Side-chain recognition between a nanobody and a GNAT family acetyltransferase

A lysine projects from a helix of the target, a GNAT family N-acetyltransferase from Methylobacterium, and two loops of the starting nanobody gather around it. The structures described here are models, and every effect on binding is a computed judgement of the predicted interface, not a measurement.

Target sequence: MSGPAPRITRNRSDAEEIAQHLAACSASFVPPLETRVGIADYSEKLARRAERFEAWEADRLVGLVAIYCPENGGDAFVSNVSTVPDRARRGIAQSLLAEALAHARQRARTMSLQVNRRAPALALYRRLGFEAVSEDGDTLTLRLPFVERSEVAPRPSASSERPNPS

Starting nanobody: QVQLVESGGGLVQAGGSLRLSCGASGTTYGINSMGWYRQASGKQRELVASIRDDDRTNYADSVKGRFTISRDNAKNTVYLQMNSLKPEDTAVYYCKARLLNFAGVYDYWGQGTQVTVSS

Modelled complex:
Amino acid sequence: MSGPAPRITRNRSDAEEIAQHLAACSASFVPPLETRVGIADYSEKLARRAERFEAWEADRLVGLVAIYCPENGGDAFVSNVSTVPDRARRGIAQSLLAEALAHARQRARTMSLQVNRRAPALALYRRLGFEAVSEDGDTLTLRLPFVERSEVAPRPSASSERPNPS
Amino acid sequence: QVQLVESGGGLVQAGGSLRLSCGASGTTYGINSMGWYRQASGKQRELVASIRDDDRTNYADSVKGRFTISRDNAKNTVYLQMNSLKPEDTAVYYCKARLLNFAGVYDYWGQGTQVTVSS
């Protein structure tokens, strides 16, 4: 297929573009996004506060990952992961999330998110190394600890060579 | 998960002032708004004041001009300055934080702090 690859940007989307994107994605969320949040208010917060990783086809925002990332070594949080339905299963969300993880790894000790236990994206998060750390009703809190560069003491754990999560 | 801790309640004479504080800890970066609700004995919990992360505020009509909500984002803390208190303001005051993300809307509540206004 000779179609153009999506253009990838950081922090270029405005609230209206985000709102149009989320409205197009709403039915793909579990539960649907607009039954849970005011899309306009949520989009304004993302535009104002979040670190955003965007995929575009022309002027259309087709993929969005939005995170909150501390500047001083705390815990990062994924607020949004979405791809428009007609571009699903093309690896857009996975690619944007990988960029967000790379960004957060330089700044934070962990990354976490909340997801409905029935959401299809749960499998993606688990493949990326997120693990459930708590649940409340249908909502899971998942966490991914980042590799510790300054760890000096080996641990007697039976787990893999992965760095110890904090 | 967000934990909320209130302080500043107590007994005060009518016409007096109190300042409530609510500190948030945990995954606080996702908090979209914080606010105060109150519940008098035998009544439903009602909104008193709220403040969004863009500093837009909302007040119940019964407290406008007397109460002021404010926040300190560096400390994840919200304050309620209550002036010209009336016996009708007697209630348990609860802090609430609302977090929005792609999984939904999540409300977190503090334990409450008693405010008693005597005549």
């Amino acid at each position: 297929m000779s179609g153009p690859a999506p253009r990838i940007t950081r922090n270029r989307s405005d609230a209206e573009e985000i709102a149009q994107h989320l409205a197009a994605c709403s039915a793909s969320f579990v539960p649907p996004l607009e039954t849970r949040v005011g899309i306009a208010d949520y989009s304004e917060k993302l535009a104002r506060r979040a670190e955003r990783f965007e995929a575009w086809e022309a002027d259309r925002l087709v993929g969005l990952v939005a995170i909150y990332c501390p500047e001083n070594g705390g815990d990062a949080f994924v607020s949004n992961v979405s791809t428009v339905p007609d571009r699903a299963r093309r690896g857009i969300a996975q690619s944007l999330l990988a960029e967000a993880l790379a960004h957060a790894r330089q700044r934070a000790r962990t990354m976490s998110l909340q997801v409905n236990r029935r959401a299809p994206a749960l499998a993606l998060y688990r493949r990326l190394g997120f693990e459930a750390v708590s649940e409340d009703g249908d909502t899971l809190t998942l966490r991914l600890p980042f590799v510790e560069r300054s760890e000096v003491a080996p641990r007697p754990s039976a787990s893999s060579e992965r760095p110890n999560p904090s | 998960q967000v934990q909320l801790v209130e302080s500043g309640g107590g007994l005060v004479q009518a016409g007096g002032s109190l300042r409530l504080s609510c500190g948030a800890s945990g995954t606080t970066y996702g908090i979209n708004s914080m606010g105060w609700y109150r519940q008098a004995s035998g009544k439903q919990r009602e909104l008193v004041a709220s403040i969004r992360d863009d500093d837009r505020t909302n007040y119940a009509d019964s407290v406008k001009g007397r109460f002021t909500i404010s926040r300190d984002n560096a400390k994840n803390t919200v304050y309620l300055q209550m002036n010209s208190l009336k016996p009708e303001d007697t209630a348990v005051y609860y802090c609430k934080a609302r977090l929005l993300n792609f999984a939904g809307v999540y409300d977190y509540w503090g334990q409450g702090t008693q405010v008693t206004v005597s005549s």

Numbering runs sequentially along each chain, without an antibody scheme. The lysine is target Lys45, which has Glu44, Arg48 and Arg49 as helical neighbours. The nanobody's CDR1 and CDR2 meet this helix, while CDR3 reaches strands bearing target Phe77, Ser79 and Gln114. All mutations are in the nanobody, and each variant is compared with the parent sequence, the best design up to that point.

1. D53V+R56K alters two CDR2 residues. Asp53 forms salt bridges with target Lys45 and Arg48, and Arg56 forms one with target Glu44. The variant is expected to be a weaker binder and is set aside. It has no reliable pose. Valine cannot pair with a charge, which may be the cost, but the lysine could also contribute.

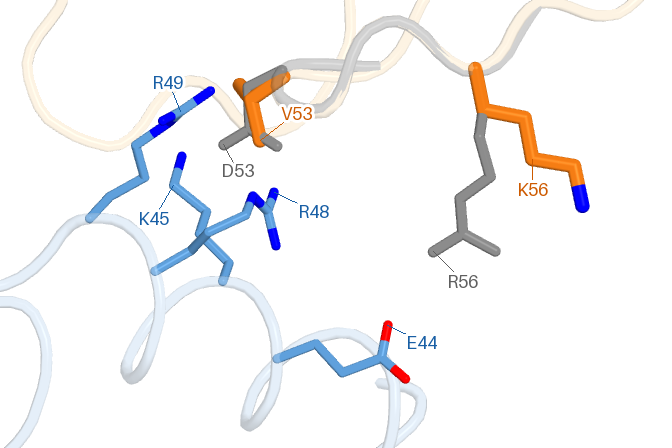
D53V+R56K overlaid on the parent pose near Glu44, Lys45, Arg48 and Arg49, with old side chains gray, new ones orange and target residues blue. In every panel, a dashed line is a polar contact in that particular model; the text counts only contacts that most of the models share.

2. L100F+V105L enlarges two CDR3 side chains. Leu100 rests against target Val37 and Tyr42, and Val105 against target Arg36 and Val37. The pair is predicted to be strongly deleterious. The model cannot place the variant with confidence; one possibility is that the surface around Val37 lacks room for the added bulk.

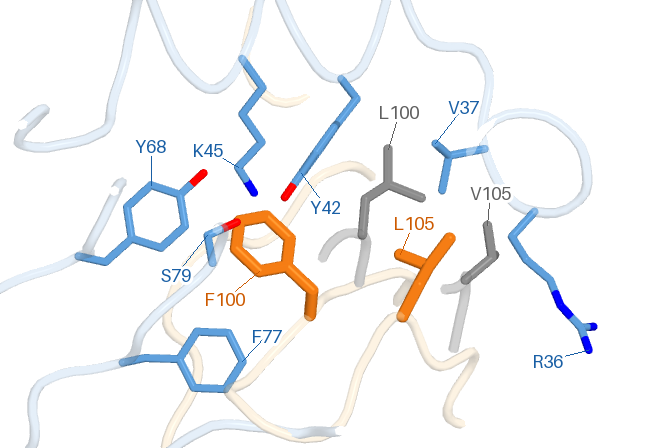
L100F+V105L overlaid on the parent pose, with target residues including Arg36, Val37 and Tyr42.

3. F102I+G104I changes the middle of CDR3. Phe102 contacts target Phe29, Ser79, Asn80, Val81 and Tyr125, and its backbone hydrogen-bonds to Tyr42 and Ser79. Gly104 only grazes target Arg36 and Val37. This variant ranks worse, and its binding mode is uncertain. Either β-branched isoleucine might restrict the backbone where the loop must fit closely.

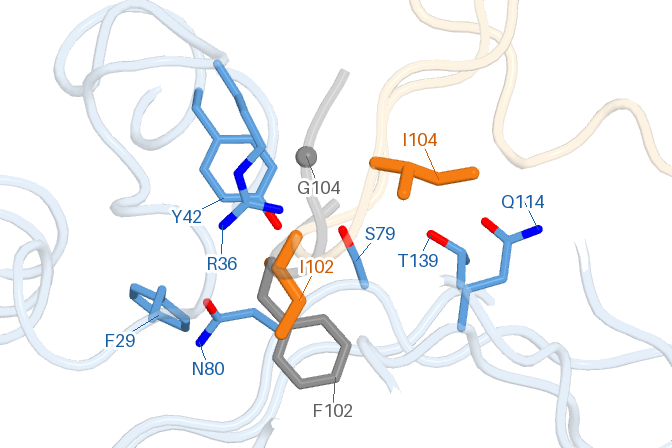
F102I+G104I with target residues including Phe29, Arg36, Tyr42 and Ser79.

4. Y106T+Y108D replaces two CDR3 tyrosines. Tyr106 lies against target Gln114 and Thr139, and Tyr108 hydrogen-bonds to Gln114. The change is predicted to be harmful. No dependable pose emerges, although both replacements are much shorter and may fail to reach Gln114.

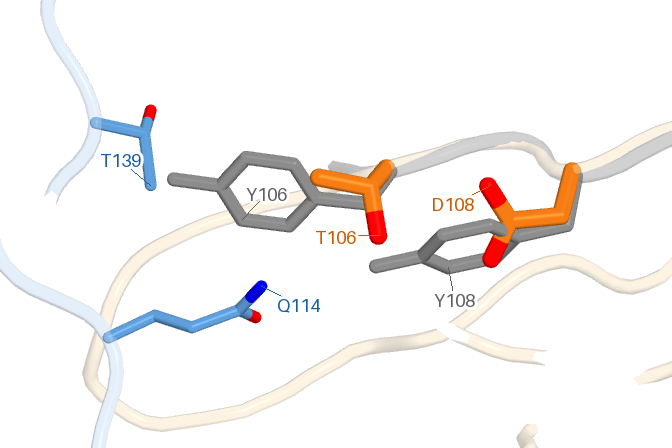
Y106T+Y108D overlaid on the parent pose beside target Gln114 and Thr139.

5. L99H+Y108L acts on both ends of CDR3, where Leu99 touches target Phe77 and Tyr108 makes its hydrogen bond to target Gln114. The variant ranks worse, so the starting design remains the parent sequence. Its placement is unresolved. Histidine is a more polar partner for Phe77, and leucine has no hydroxyl to offer Gln114; either could explain the result.

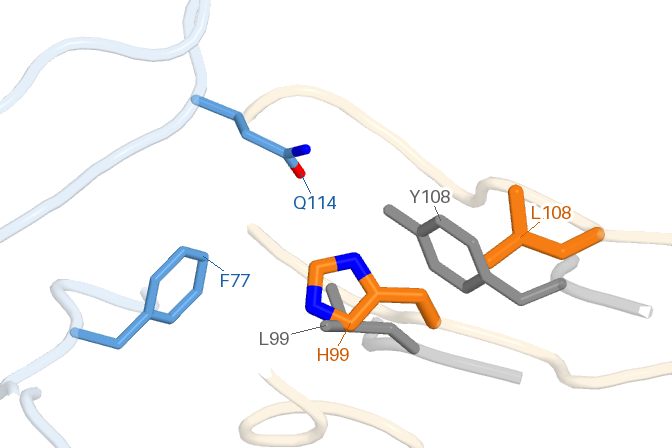
L99H+Y108L with target Phe77 and Gln114.

6. G30A+L100I adds a methyl group in CDR1 and moves a branch point in CDR3. Gly30 hydrogen-bonds through its backbone to target Lys45, and Leu100 contacts target Val37 and Tyr42. The variant is expected to be a stronger binder and becomes the parent sequence. Ala30 keeps the hydrogen bond and gains target Tyr68 and Phe77, while Ile100 retains the leucine's partners. Nanobody Arg71 also no longer lies near the like charge of target Arg49. The methyl plausibly fills a small gap beside the aromatic rings, though neither mutation is tested alone.

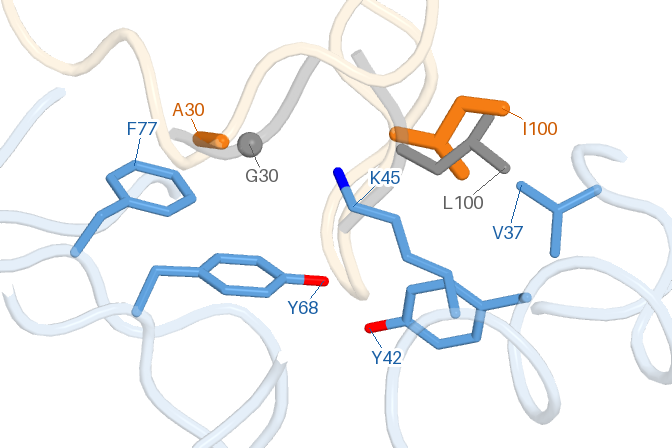
G30A+L100I with target Val37, Tyr42, Lys45, Tyr68 and Phe77.

7. D53Y puts an aromatic ring in CDR2, where Asp53 now forms salt bridges with target Lys45, Arg48 and Arg49. The mutation is predicted to be very harmful and is dropped. No trustworthy pose is found. In this parent sequence Asp53 is the only acidic partner of Lys45, so its loss may leave the basic patch poorly compensated.

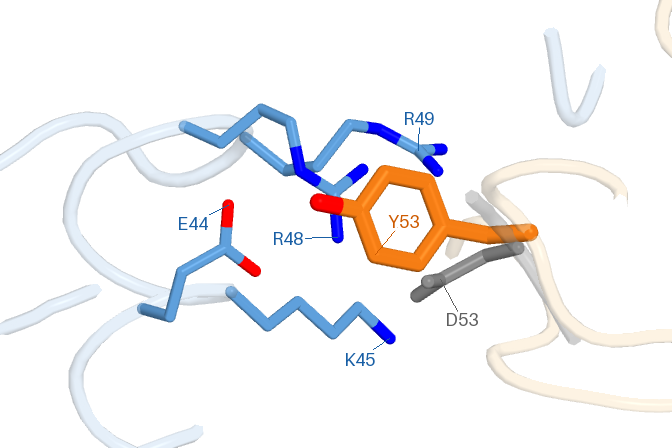
D53Y overlaid on the parent pose near target Glu44, Lys45, Arg48 and Arg49.

8. Y106F removes the hydroxyl from a CDR3 tyrosine that lies on target Gln114 and Thr139 and, in the current model, hydrogen-bonds to Thr139. The mutation is predicted to be beneficial and is carried forward. Phe106 keeps both packing partners without the hydrogen bond. The ring therefore seems to be what matters, and the hydroxyl may not repay the cost of shedding its water.

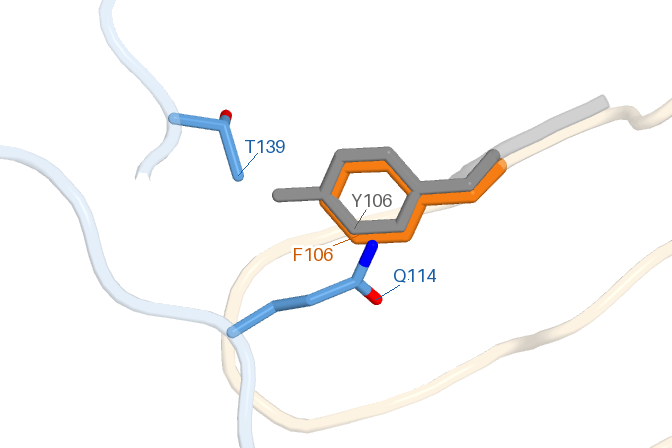
Y106F with target Gln114 and Thr139.

9. N32D+F102A adds a charge to CDR1 and removes a ring from CDR3. Asn32 hydrogen-bonds to target Lys45, and Phe102 contacts target Phe29, Ser79, Asn80 and Val81. The variant ranks better, and both mutations are kept. Asp32 forms a salt bridge with Lys45, which nanobody Asp53 relinquishes. Ala102 still touches Phe29 and preserves the backbone hydrogen bonds to target Tyr42 and Ser79. The gain could come from either site, but the large ring is evidently dispensable here.

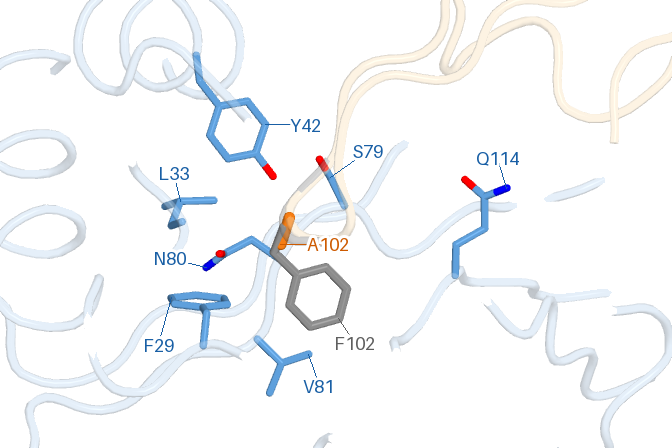
The F102A mutation with target residues including Phe29, Tyr42, Ser79, Asn80 and Val81.

10. G104D gives an acidic side chain to a CDR3 glycine that makes only glancing contact with target Arg36 and Val37. The variant is expected to be a much weaker binder. Asp104 lies against Arg36 but forms no salt bridge. The contacts do not explain so large a penalty. The loop may need glycine's flexibility, which would also fit the earlier variant carrying isoleucine here.

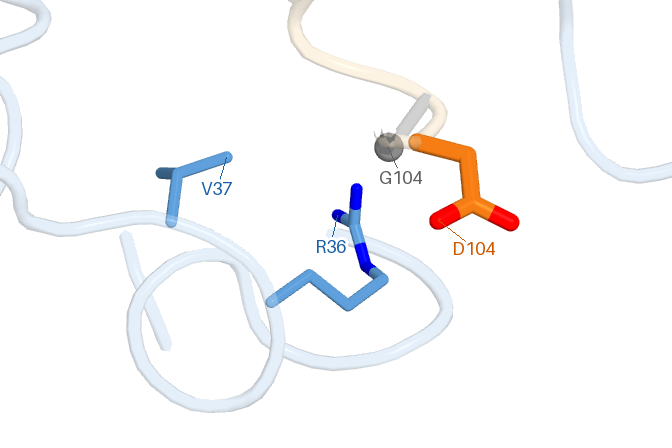
G104D with target Arg36 and Val37.

11. Y29W+D32V changes two CDR1 residues. Nanobody Tyr29 contacts target Cys69 and Pro70 and makes a backbone hydrogen bond to Arg49, while Asp32 pairs with target Lys45. The combination ranks far worse. Trp29 lies on target Tyr68 and Pro70 and takes up a backbone bond to Lys45, as Ala30 loses its own. Val32 touches Lys45 without balancing its charge, although Asp53 resumes that pairing. A loop displaced by the larger ring, or the missing acid, may be responsible.

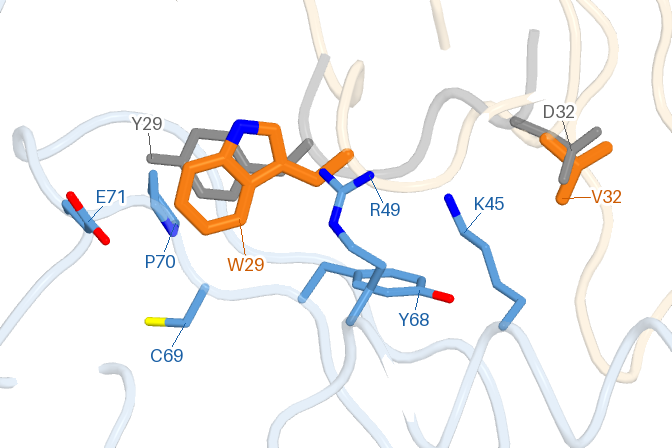
Y29W+D32V with target residues including Lys45, Arg49, Tyr68 and Pro70.

12. D53Y is made again, in a parent sequence where Asp53 pairs with target Arg48 and Arg49 and Asp32 serves target Lys45. Here it is predicted to be helpful, and it is retained. Tyr53 packs against Lys45 and Arg49, and its backbone hydrogen-bonds to Arg49. An aromatic face suits the long aliphatic stems of these residues. The reversal from variant 7 suggests that Asp32 has freed position 53 from supplying a charge, although positions 102 and 106 have also changed in between.

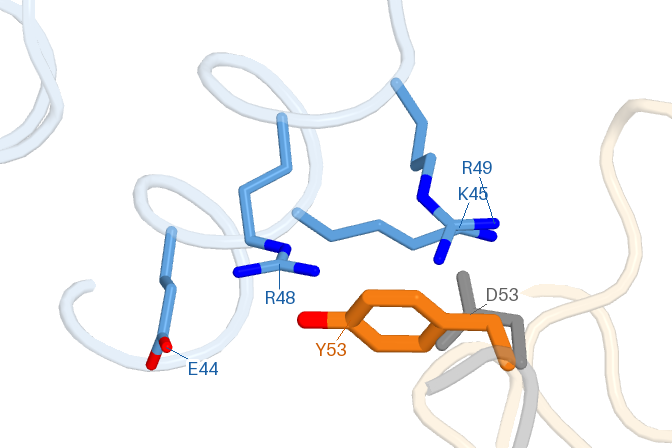
D53Y with target Glu44, Lys45, Arg48 and Arg49.

13. A30Y+D54E enlarges one residue each in CDR1 and CDR2. Ala30 sits against target Tyr68 and Phe77, and Asp54 just reaches target Arg49. The pair is predicted to be deleterious. Tyr30 has the same partners as alanine, and Glu54 only brushes target Arg48. Nanobody Thr27 loses target Phe77 and Tyr29 loses target Cys69, suggesting that the ring nudges CDR1 aside, though the glutamate may share responsibility.

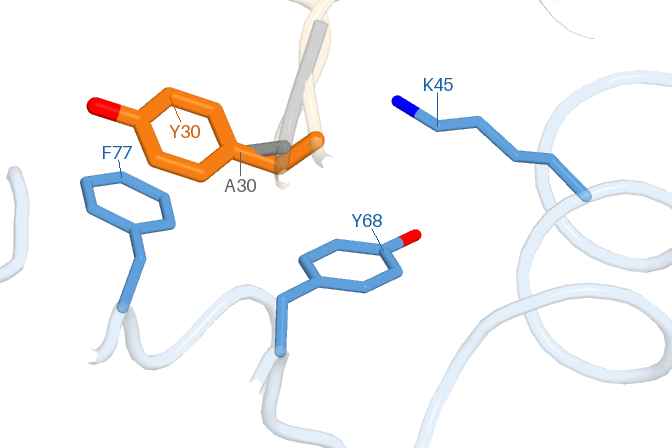
The A30Y mutation with target Lys45, Tyr68 and Phe77.

14. Y53S+A102M shrinks one side chain and lengthens another. Tyr53 lies on target Lys45 and Arg49, and Ala102 touches target Phe29. The variant is expected to be a weaker binder. Ser53 scarcely meets the helix, whereas Met102 reaches target Ser79, Asn80, Val81, Leu113 and Tyr125 with its backbone bonds intact. Filling this pocket either brings no benefit or brings too little to offset the lost tyrosine.

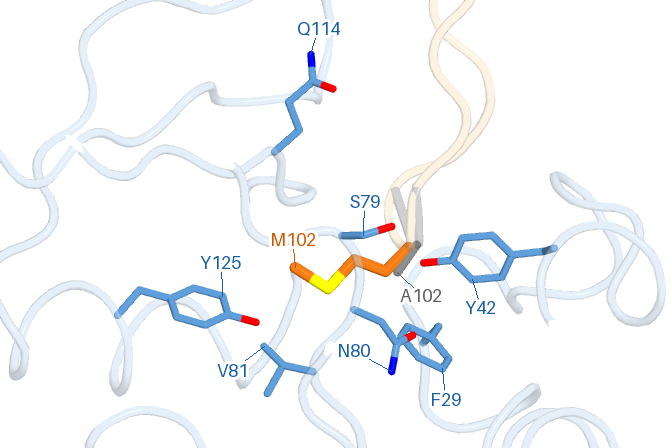
The A102M mutation with target residues including Phe29, Ser79, Val81 and Tyr125.

15. G26M+Y29S redistributes bulk along CDR1. Gly26 makes marginal contact with target Asp75, while Tyr29 rests on target Cys69 and Pro70 and hydrogen-bonds to the Glu71 backbone. The variant ranks better and becomes the parent sequence. Met26 packs on target Phe77, and Ser29 makes only light contacts. Nanobody Thr27 shifts from Phe77 to Pro70, and framework residues Gln1 and Ala74 gain backbone hydrogen bonds to target Thr141 and Glu71, respectively. The loop appears to settle into a better fit, with the two contributions unseparated.

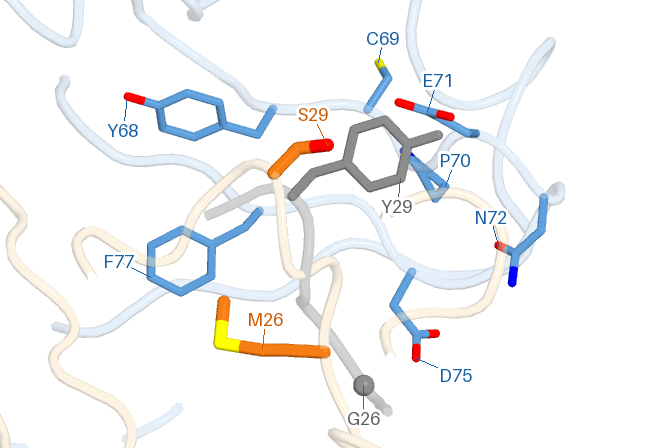
G26M+Y29S with target residues including Cys69, Pro70, Glu71, Asp75 and Phe77.

16. A30P places proline in CDR1, where Ala30 contacts target Tyr68 and Phe77 and hydrogen-bonds through its backbone to Lys45. The mutation is predicted to be strongly deleterious and is not kept. Pro30 retains the hydrogen bond and Tyr68 but exchanges Phe77 for target Arg49. Nanobody Met26 loses Phe77 and Thr27 loses Pro70, so the rigid ring probably reshapes the loop.

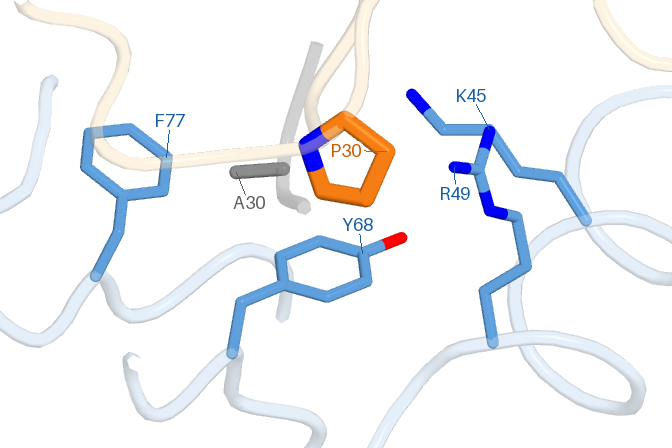
A30P with target Lys45, Arg49, Tyr68 and Phe77.

The best design is variant 15, which carries G26M+Y29S+G30A+N32D+D53Y+L100I+F102A+Y106F. It ranks far better than the starting nanobody, and its interface is modelled with confidence.

Best design: QVQLVESGGGLVQAGGSLRLSCGASMTTSAIDSMGWYRQASGKQRELVASIRYDDRTNYADSVKGRFTISRDNAKNTVYLQMNSLKPEDTAVYYCKARLINAAGVFDYWGQGTQVTVSS

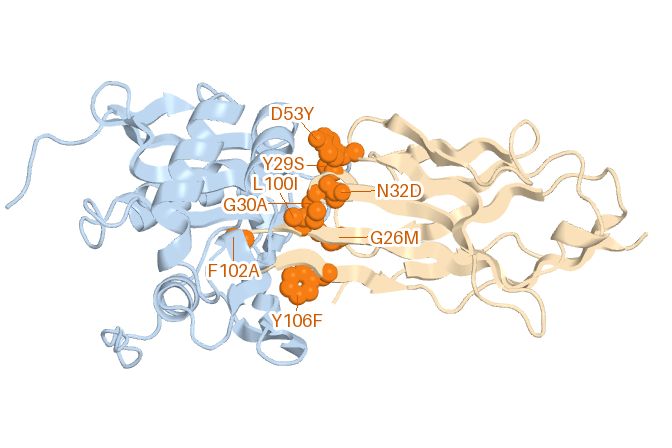
The whole final complex, with the target pale blue, the nanobody pale orange and side chains that differ from the start as orange spheres.

Along the target's basic helix, the predictions favor an aromatic ring at nanobody position 53 against Lys45 and Arg49, with acidic residues nearby. Asp54 pairs with target Arg48 in the best design. Tyrosine succeeds only in a background containing Asp32, although that residue's salt bridge is absent from the final model. Around target Tyr68 and Phe77, the favored nonpolar partners are Met26, Leu99 and a small alanine at position 30, with a small residue beside it at 29.

In CDR3, the predictions favor isoleucine at position 100 against target Val37 and Tyr42, and glycine at 104. Alanine suffices at 102, where the backbone bonds to target Tyr42 and Ser79. Target Gln114 is met by hydrogen bonds from Asn101 and Tyr108 and by a phenylalanine ring at 106.

The clearest things to avoid are proline at 30, aspartate at 104 and removal of Asp53 while Lys45 has no other acidic partner. On the weaker evidence of paired mutations, the predictions also disfavor added bulk at 29, 30, 100 and 105, and loss of the rings at 106 and 108.